A binder for this site has to satisfy two demands at once. The surface offers a greasy, largely aromatic patch that rewards buried nonpolar side chains, yet charged residues of both signs surround it and penalise a partner that is merely sticky. The target is a Knr4/Smi1-like domain-containing protein from Deinococcus, and the binder is a 65-residue minibinder that meets it with a three-stranded sheet.

Target sequence: MSGIARAWERIEAWYAAQNAADRLLPGATPEQITALEGFLGFALPAELNESLLRHDGSQEGGWPTGTLLGTAGIQSEADTWRDLLGRGMFAGNADHDASEGRDEIRRGWWAHGWIPLDADGAGNGAAIDTTPGPAGRAGQVIDMDHEVGPSGPQHPTLAAYLHAIADRLDAGELVMDAGELTEAPGT

Starting design: MTRLEKAKARLSKYYKVAEVFEKGDKIVVAVMDRKTDAFYKVKIPASEEEKLEEVVEDLIEIALQ

Co-folded model of the target and the binder:
């Protein structure tokens, strides 16, 4: 059983225990994966492909970080980031890069090879980095923070990201309330 | 001027960069703070364009802090 499958079993068990299994969407079709790859211009990392075939994201608000993006959400978010880059949104922010003293993440506020993974709807979210800096690894998970820009990597792999989500759920940090995850009282 | 152009013009009075545009079935509002370089990006379903004014007002309020 793959690391992706093991992490999802943990997450699914928690969602089922909350009577909220439907907040995790059904798996993407191969055609949806192919369309996303056509938009991105490259093949998905194997872990992301496996993950999307199991669950094509979450319902909005149904993930600890807001929304886990499916194929359509990934395309929409990447399209938006690419459009903003093309408009020069970050040109005045040349000093804002992943240079928190690390060589793991390439410079800039966005890169063509970053794949949006989750989003909170306000400019924050995790991304899978397929074009890391010299000290990074392809497939590492980075954060985009609206105040400081890209940071991390927070996880070395997508499986590690999913296990970290499962760890938060298992620790009781969140509760499901009216179909949305919220912080548990006292956390 | 269109509603999107008016929104962009209003936000540009408070932010060093403001973009308001329709892409697919979404309206994208993105701004960059003059002092902190904090970035805000909000997407509104195009079918719910009445929310644009609320988003603009919220972003102006943030800029005035």
């Amino acid at each position: 059983m793959s690391g992706i499958a093991r992490a999802w079993e943990r997450i699914e068990a928690w969602y089922a225990a909350q009577n909220a299994a439907d907040r995790l969407l059904p798996g993407a079709t191969p055609e949806q994966i192919t369309a996303l790859e056509g938009f991105l211009g490259f093949a998905l990392p194997a872990e992301l492909n496996e993950s999307l075939l199991r669950h094509d994201g979450s319902q909005e608000g149904g993930w600890p970080t807001g929304t886990l993006l499916g194929t359509a959400g990934i395309q929409s978010e990447a399209d938006t980031w690419r459009d903003l880059l093309g408009r020069g949104m970050f040109a005045g922010n040349a000093d804002h890069d992943a240079s928190e003293g690390r060589d793991e993440i390439r410079r800039g506020w966005w890169a063509h090879g970053w794949i949006p993974l989750d989003a909170d709807g306000a400019g924050n979210g995790a991304a899978i980095d397929t074009t890391p800096g010299p000290a990074g690894r392809a497939g590492q998970v980075i954060d985009m923070d609206h105040e400081v820009g890209p940071s991390g990597p927070q996880h070395p792999t997508l499986a590690a990201y999913l296990h970290a989500i499962a760890d938060r759920l298992d620790a009781g940090e969140l509760v499901m309330d009216a179909g949305e995850l919220t912080e548990a009282p006292g956390t | 001027m269109t509603r999107l152009e008016k929104a962009k013009a209003r936000l540009s009075k408070y932010y060093k960069v403001a973009e308001v545009f329709e892409k697919g079935d979404k309206i994208v509002v993105a701004v960059m703070d003059r002092k902190t370089d904090a970035f805000y990006k909000v997407k509104i379903p195009a079918s719910e364009e009445e929310k644009l004014e609320e988003v603009v007002e919220d972003l102006i309020e943030i800029a005035l802090q």

The structures and the binding effects discussed here are all computed; none is measured. On the target, Trp81, Leu84, Met89, Phe90 and Trp109 form the nonpolar patch, while Glu77, Asp79, Asp83 and Arg87 supply the charge. In the modelled starting complex, Phe39 of the binder sits on the patch, Glu19 pairs with Arg87, and Lys23 pairs with Asp79 and Asp83. Each mutant is compared with the template, the best design so far, and replaces it only if predicted to bind more strongly.

It is binding to the target that is assessed for the p.Lys43Gln variant; the variant is predicted to bind about as strongly as the template, which stays as it was. Lys43, on strand 3, hydrogen-bonds to Ser76, forms a salt bridge with Glu77 and packs against Thr80. Gln43 keeps only light contact with Glu77 and Thr80. Glutamine is neutral and cannot form the salt bridge, so that bridge probably contributes little here.

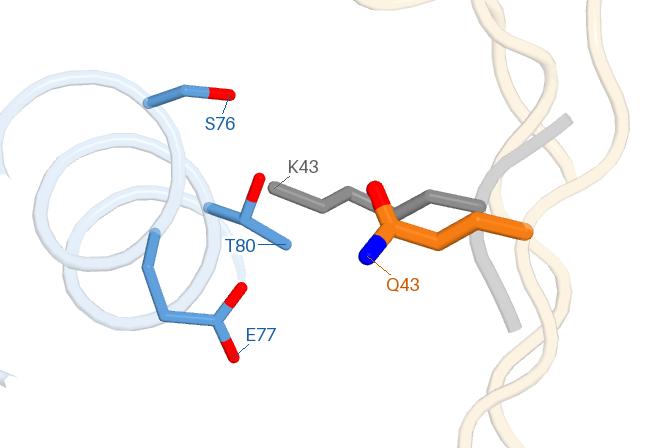
Close-up of p.Lys43Gln, with the old side chain in gray, the new one in orange and target residues Ser76, Glu77 and Thr80 in blue. Only one of the repeated predictions is pictured each time, with dashes for its possible hydrogen bonds; only those that persist from model to model count as bonds in the text.

With p.Ala38Pro, the predicted hold of the binder on the target loosens, and the template is retained. Ala38, on strand 3, packs against Glu147 of the target; Pro38 makes only slight contact with His146 and Glu147. Elsewhere Met32 gains Trp109, but Asp37 loses its packing on Asn93. Proline restricts the backbone and lacks its N–H group, which probably suits a strand poorly.

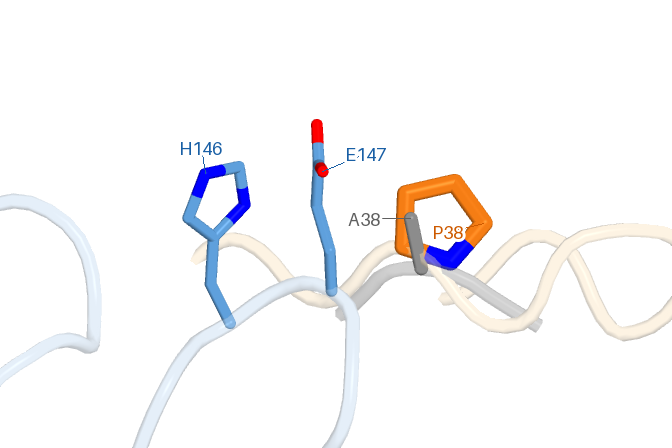
Close-up of p.Ala38Pro beside target residues His146 and Glu147.

For the p.Lys16Tyr variant, the predicted strength of binding persists, roughly level with that of the template, which is kept. Lys16, on strand 1, lightly touches Gly92 and Asn93 of the target, and Tyr16 touches only Asn93. Asp37 again loses its packing on Asn93. The larger aromatic ring gains no new partner, which suggests that this position lies at the margin of the interface.

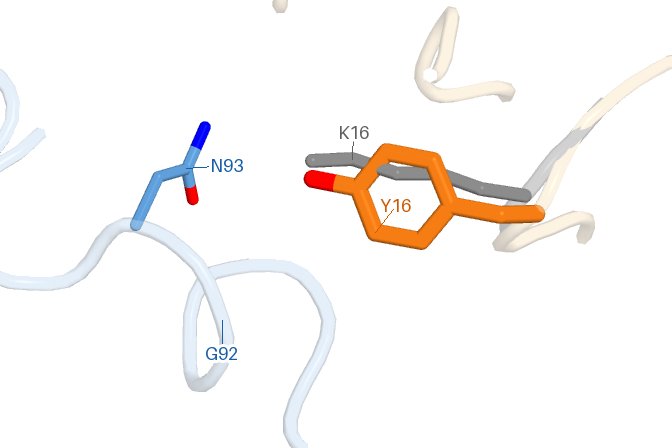
Close-up of p.Lys16Tyr beside target residues Gly92 and Asn93.

It is binding to the target that is assessed for the p.Lys43Asn variant; the variant is expected to bind about as strongly as the template, which does not change. The contacts of Lys43 with Ser76, Glu77 and Thr80 shrink to a slight touch on Glu77, while Lys26 of the binder gains hydrogen bonds to Ser76 and Thr80. These might compensate, but Gln43 fares the same without them, so the position itself appears tolerant.

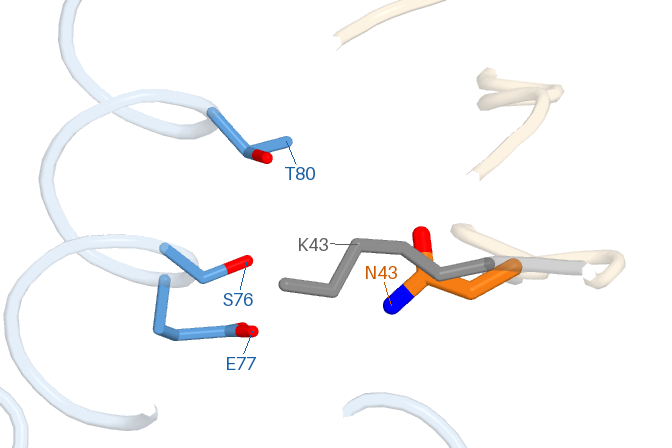
Close-up of p.Lys43Asn beside target residues Ser76, Glu77 and Thr80.

With p.Val28Ile and p.Ala30Val together, the modelled hold of the binder on the target loosens; neither substitution is carried forward. Both positions lie on strand 2, where Val28 packs on Thr80, and Ala30 on Leu84 and Met89. The model places neither new side chain reliably. Both are bulkier than those they replace, so crowding is a plausible cause, but the pair does not show which one matters.

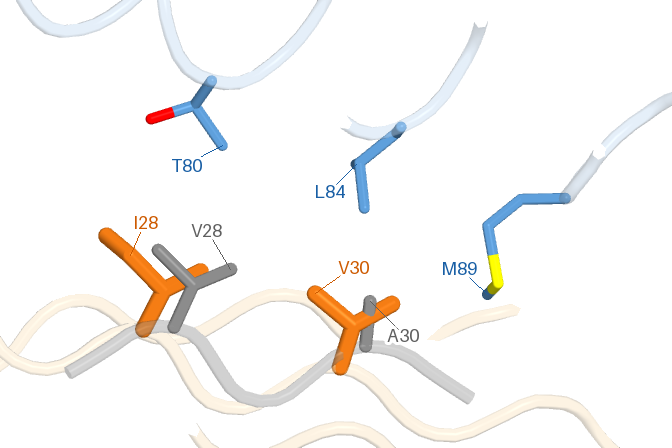
Close-up of p.Val28Ile and p.Ala30Val beside target residues Thr80, Leu84 and Met89.

For the variant with p.Glu19Val and p.Tyr40Leu, the predicted strength of binding shrinks, and the template stands. Glu19, on strand 1, packs on Arg87 and forms a salt bridge with it; Tyr40, on strand 3, packs on His146. Neither replacement has a dependable modelled position. Valine cannot pair with the charge of Arg87, which probably costs something, although the share due to Leu40 remains unknown.

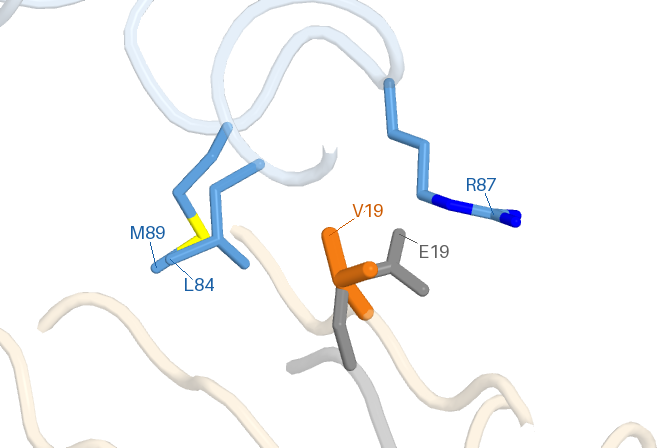
Close-up of p.Glu19Val beside target residues Leu84, Arg87 and Met89.

It is binding to the target that is assessed for the p.Ala30Met variant; the variant is predicted to bind less strongly than the template, which remains in place. The small Ala30 packs on Leu84 and Met89, whereas the position of Met30 is uncertain. Methionine is nonpolar too, so its size is the likelier problem. This mutant tests position 30 alone, but does not settle how much Val30 contributes to the earlier double mutant.

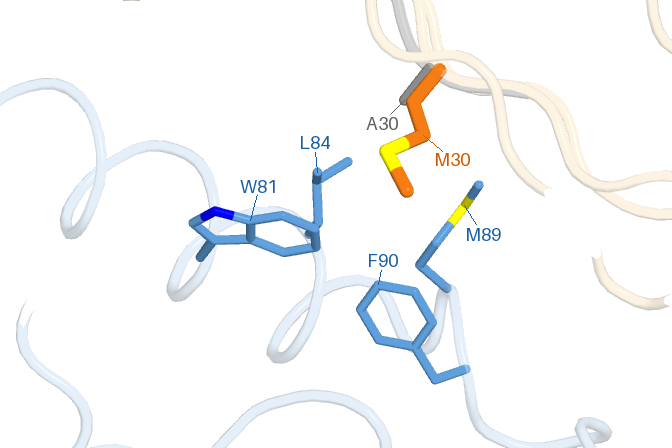
Close-up of p.Ala30Met beside target residues Trp81, Leu84, Met89 and Phe90.

With p.Lys41Met, the predicted hold of the binder on the target tightens, and the substitution enters the template. Lys41, on strand 3, forms a salt bridge with Glu77 and packs on Trp81 and Gly123. Met41 instead spreads light contacts over Glu77, Thr80, Leu84, Gly121, Ala122 and Gly123. Ala30 loses Met89, and Lys43 loses its hydrogen bond to Ser76. An uncharged, flexible side chain probably suits these mostly nonpolar surroundings better than lysine.

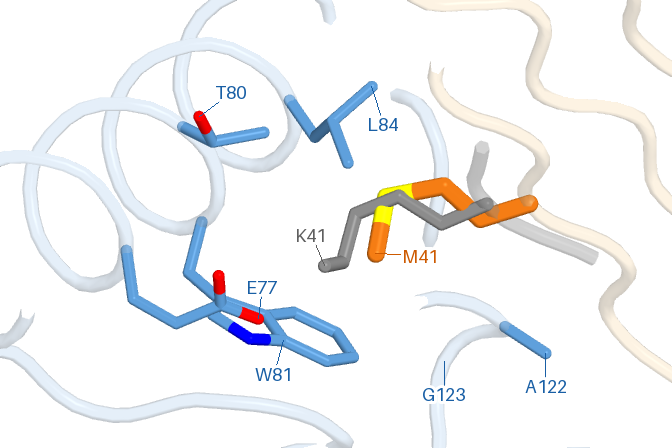
Close-up of p.Lys41Met beside target residues Glu77, Thr80, Trp81, Leu84, Ala122 and Gly123.

For the variant with p.Ala38Gly and p.Phe39Gln, the modelled strength of binding shrinks greatly, and the template keeps its Met41 form. Ala38 packs on Glu147, while Phe39 packs on Trp81, Leu84, Met89, Phe90, Trp109 and His146, its backbone hydrogen-bonding with His146. Neither new residue is placed with confidence. Polar glutamine is presumably a poor match for the aromatic patch, but the effect of Gly38 is not separated.

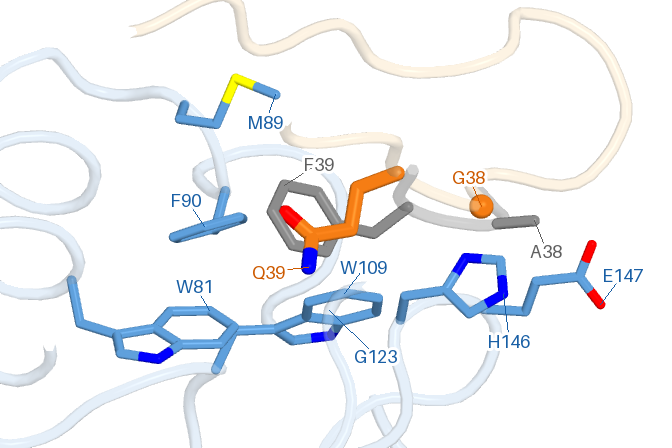
Close-up of p.Ala38Gly and p.Phe39Gln beside target residues Trp81, Met89, Phe90, Trp109, Gly123, His146 and Glu147.

It is binding to the target that is assessed for the variant with p.Phe21Tyr and p.Val28Lys; the variant is predicted to bind far less strongly than the template, which is retained. Phe21, on strand 1, packs on Asp83, Leu84 and Arg87; Tyr21 loses Leu84. Lys28 still packs on Thr80 and adds a hydrogen bond to it, while Phe39 loses Trp109. The added polarity may disturb the nonpolar contacts, though the two substitutions cannot be told apart.

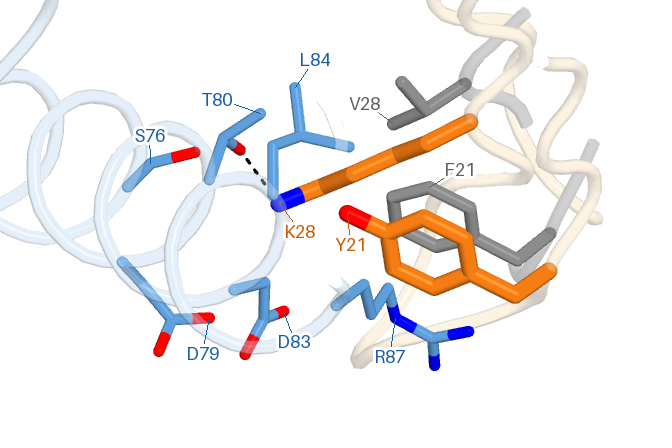
Close-up of p.Phe21Tyr and p.Val28Lys beside target residues Ser76, Asp79, Thr80, Asp83, Leu84 and Arg87.

With p.Ala9Glu and p.Tyr15Phe, the predicted hold of the binder on the target tightens, and both join the template. Position 9 lies in helix 1 and position 15 in a loop; neither steadily contacts the target before or after. Phe39 gains Gly123 and Lys43 loses Thr80, which hardly explains the gain. An indirect effect through the binder's own fold is possible, and the credit cannot be divided.

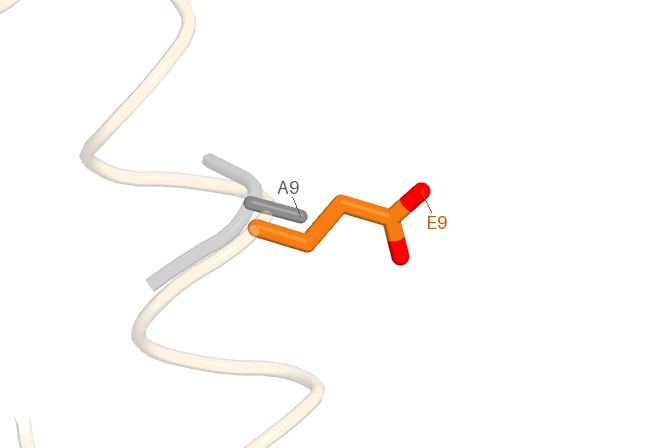
Close-up of p.Ala9Glu, with no target residue near enough to be drawn.

For the p.Phe39Lys variant, the predicted strength of binding shrinks greatly, and the template is unaltered. Phe39 now packs on Trp81, Leu84, Met89, Phe90, Trp109 and Gly123, with its backbone still bonded to His146. Lys39 has no trustworthy modelled position. A positive charge is probably costly on so nonpolar a patch, and here position 39 is tested by itself.

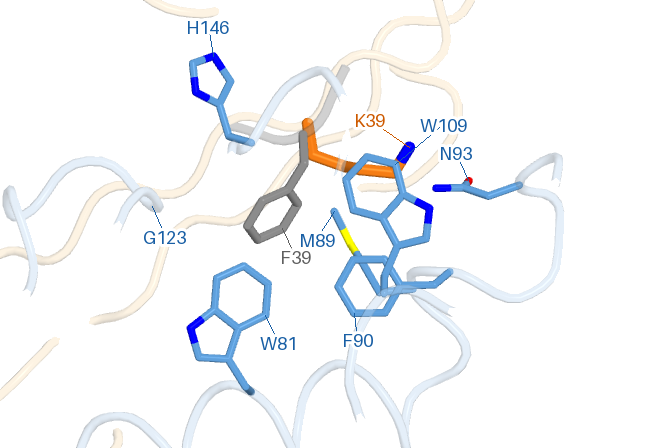
Close-up of p.Phe39Lys beside target residues Trp81, Met89, Phe90, Asn93, Trp109, Gly123 and His146.

It is binding to the target that is assessed for the p.Asp33His variant; the variant is predicted to bind more strongly than the template and takes its place. Position 33, on strand 2, makes no steady contact with the target as either aspartate or histidine. The contacts therefore do not explain the gain; removing a negative charge may act at a distance or within the binder.

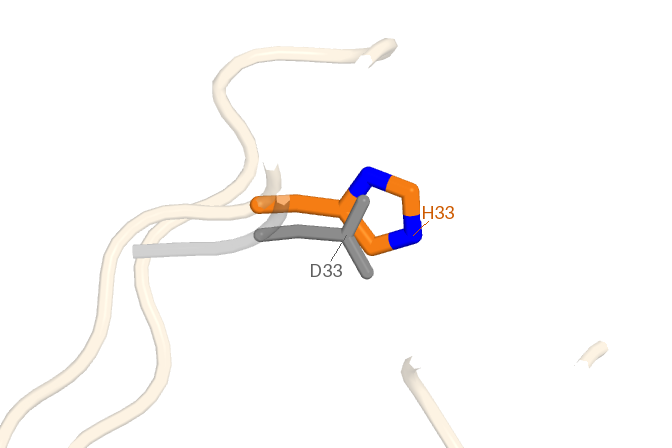
Close-up of p.Asp33His, with no target residue near enough to be drawn.

With p.Phe21Trp, the modelled hold of the binder on the target loosens greatly, and the template stays. Trp21 packs on the same Asp83, Leu84 and Arg87 as Phe21. Around it, Ala30 gains Met89 and Met41 gains Thr80, but Glu19 loses Met89, Phe39 loses Gly123 and Met41 loses Ala122. The larger ring system may displace its neighbours.

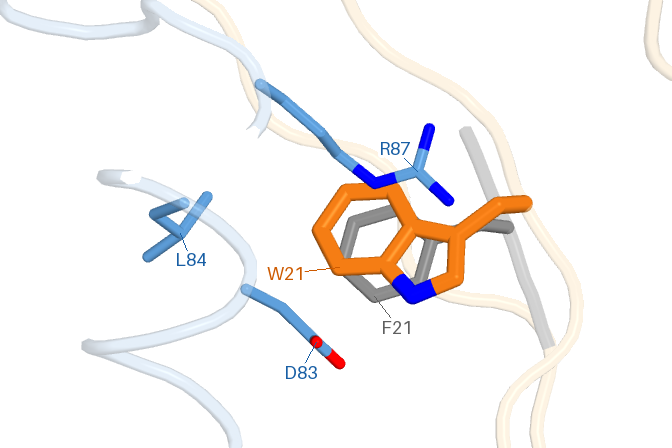
Close-up of p.Phe21Trp beside target residues Asp83, Leu84 and Arg87.

For the p.Ala18Ser variant, the predicted strength of binding shrinks greatly, and the substitution is dropped. On strand 1, alanine and serine alike only graze Met89. Lys43 gains Thr80, while Phe39 loses Gly123 and Met41 loses Ala122. These shifts seem small for so large a drop; the added polar hydroxyl may be unwelcome here.

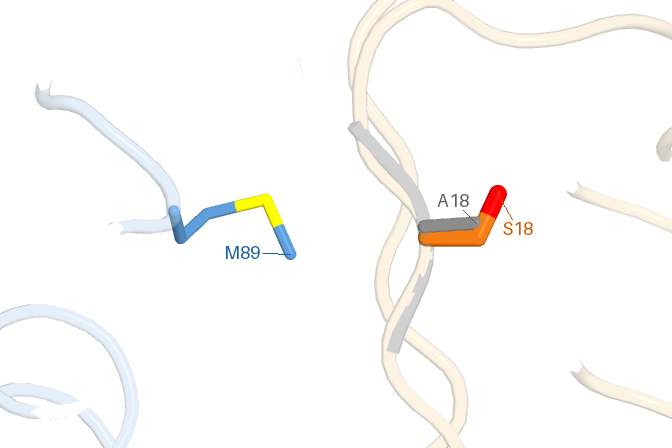
Close-up of p.Ala18Ser beside target residue Met89.

It is binding to the target that is assessed for the p.Val31Ile variant; the variant is predicted to bind far less strongly than the template, which is kept. Val31, on strand 2, lightly touches Met89, and Ile31 does the same. The contacts do not account for the loss, though the extra bulk may strain packing within the binder.

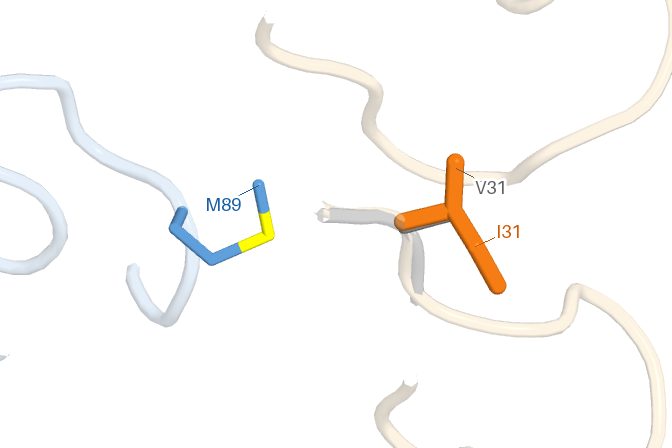
Close-up of p.Val31Ile beside target residue Met89.

The best design overall is thus the template carrying p.Lys41Met, p.Ala9Glu, p.Tyr15Phe and p.Asp33His. It is predicted to bind far more strongly than the starting design, with a confidently modelled interface.

Final design: MTRLEKAKERLSKYFKVAEVFEKGDKIVVAVMHRKTDAFYMVKIPASEEEKLEEVVEDLIEIALQ

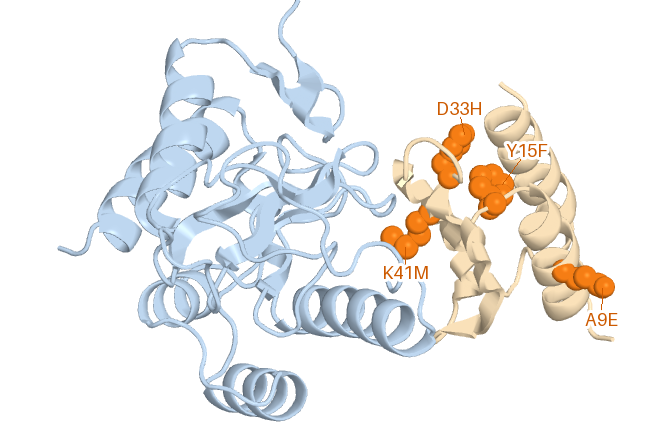
The whole final complex, with the target in pale blue, the binder in pale orange and the side chains that differ from the start as orange spheres.

The predictions favor a binder that places phenylalanine at position 39 on the patch formed by Trp81, Leu84, Met89, Phe90 and Trp109; lysine fails there alone, and glutamine fails alongside a second change. Position 21 also favors phenylalanine: tryptophan is much worse, and tyrosine is worse in a pair. Position 41 favors uncharged methionine over lysine. Small residues suit positions 30 and 38, where methionine and proline, respectively, are unfavorable, and alanine at 18 and valine at 31 are best left alone. Glutamate at 19 matches Arg87, and lysine at 23 matches Asp79 and Asp83, but the first is tested only in a pair and the second not at all. The salt bridge from position 43 to Glu77 seems dispensable, at least in the starting design. What the predictions advise against is polarity or charge on the aromatic patch, and added bulk where the strands sit close to Met89. The gains at positions 9, 15 and 33 also suggest that residues away from the interface deserve attention, even where contacts cannot say why.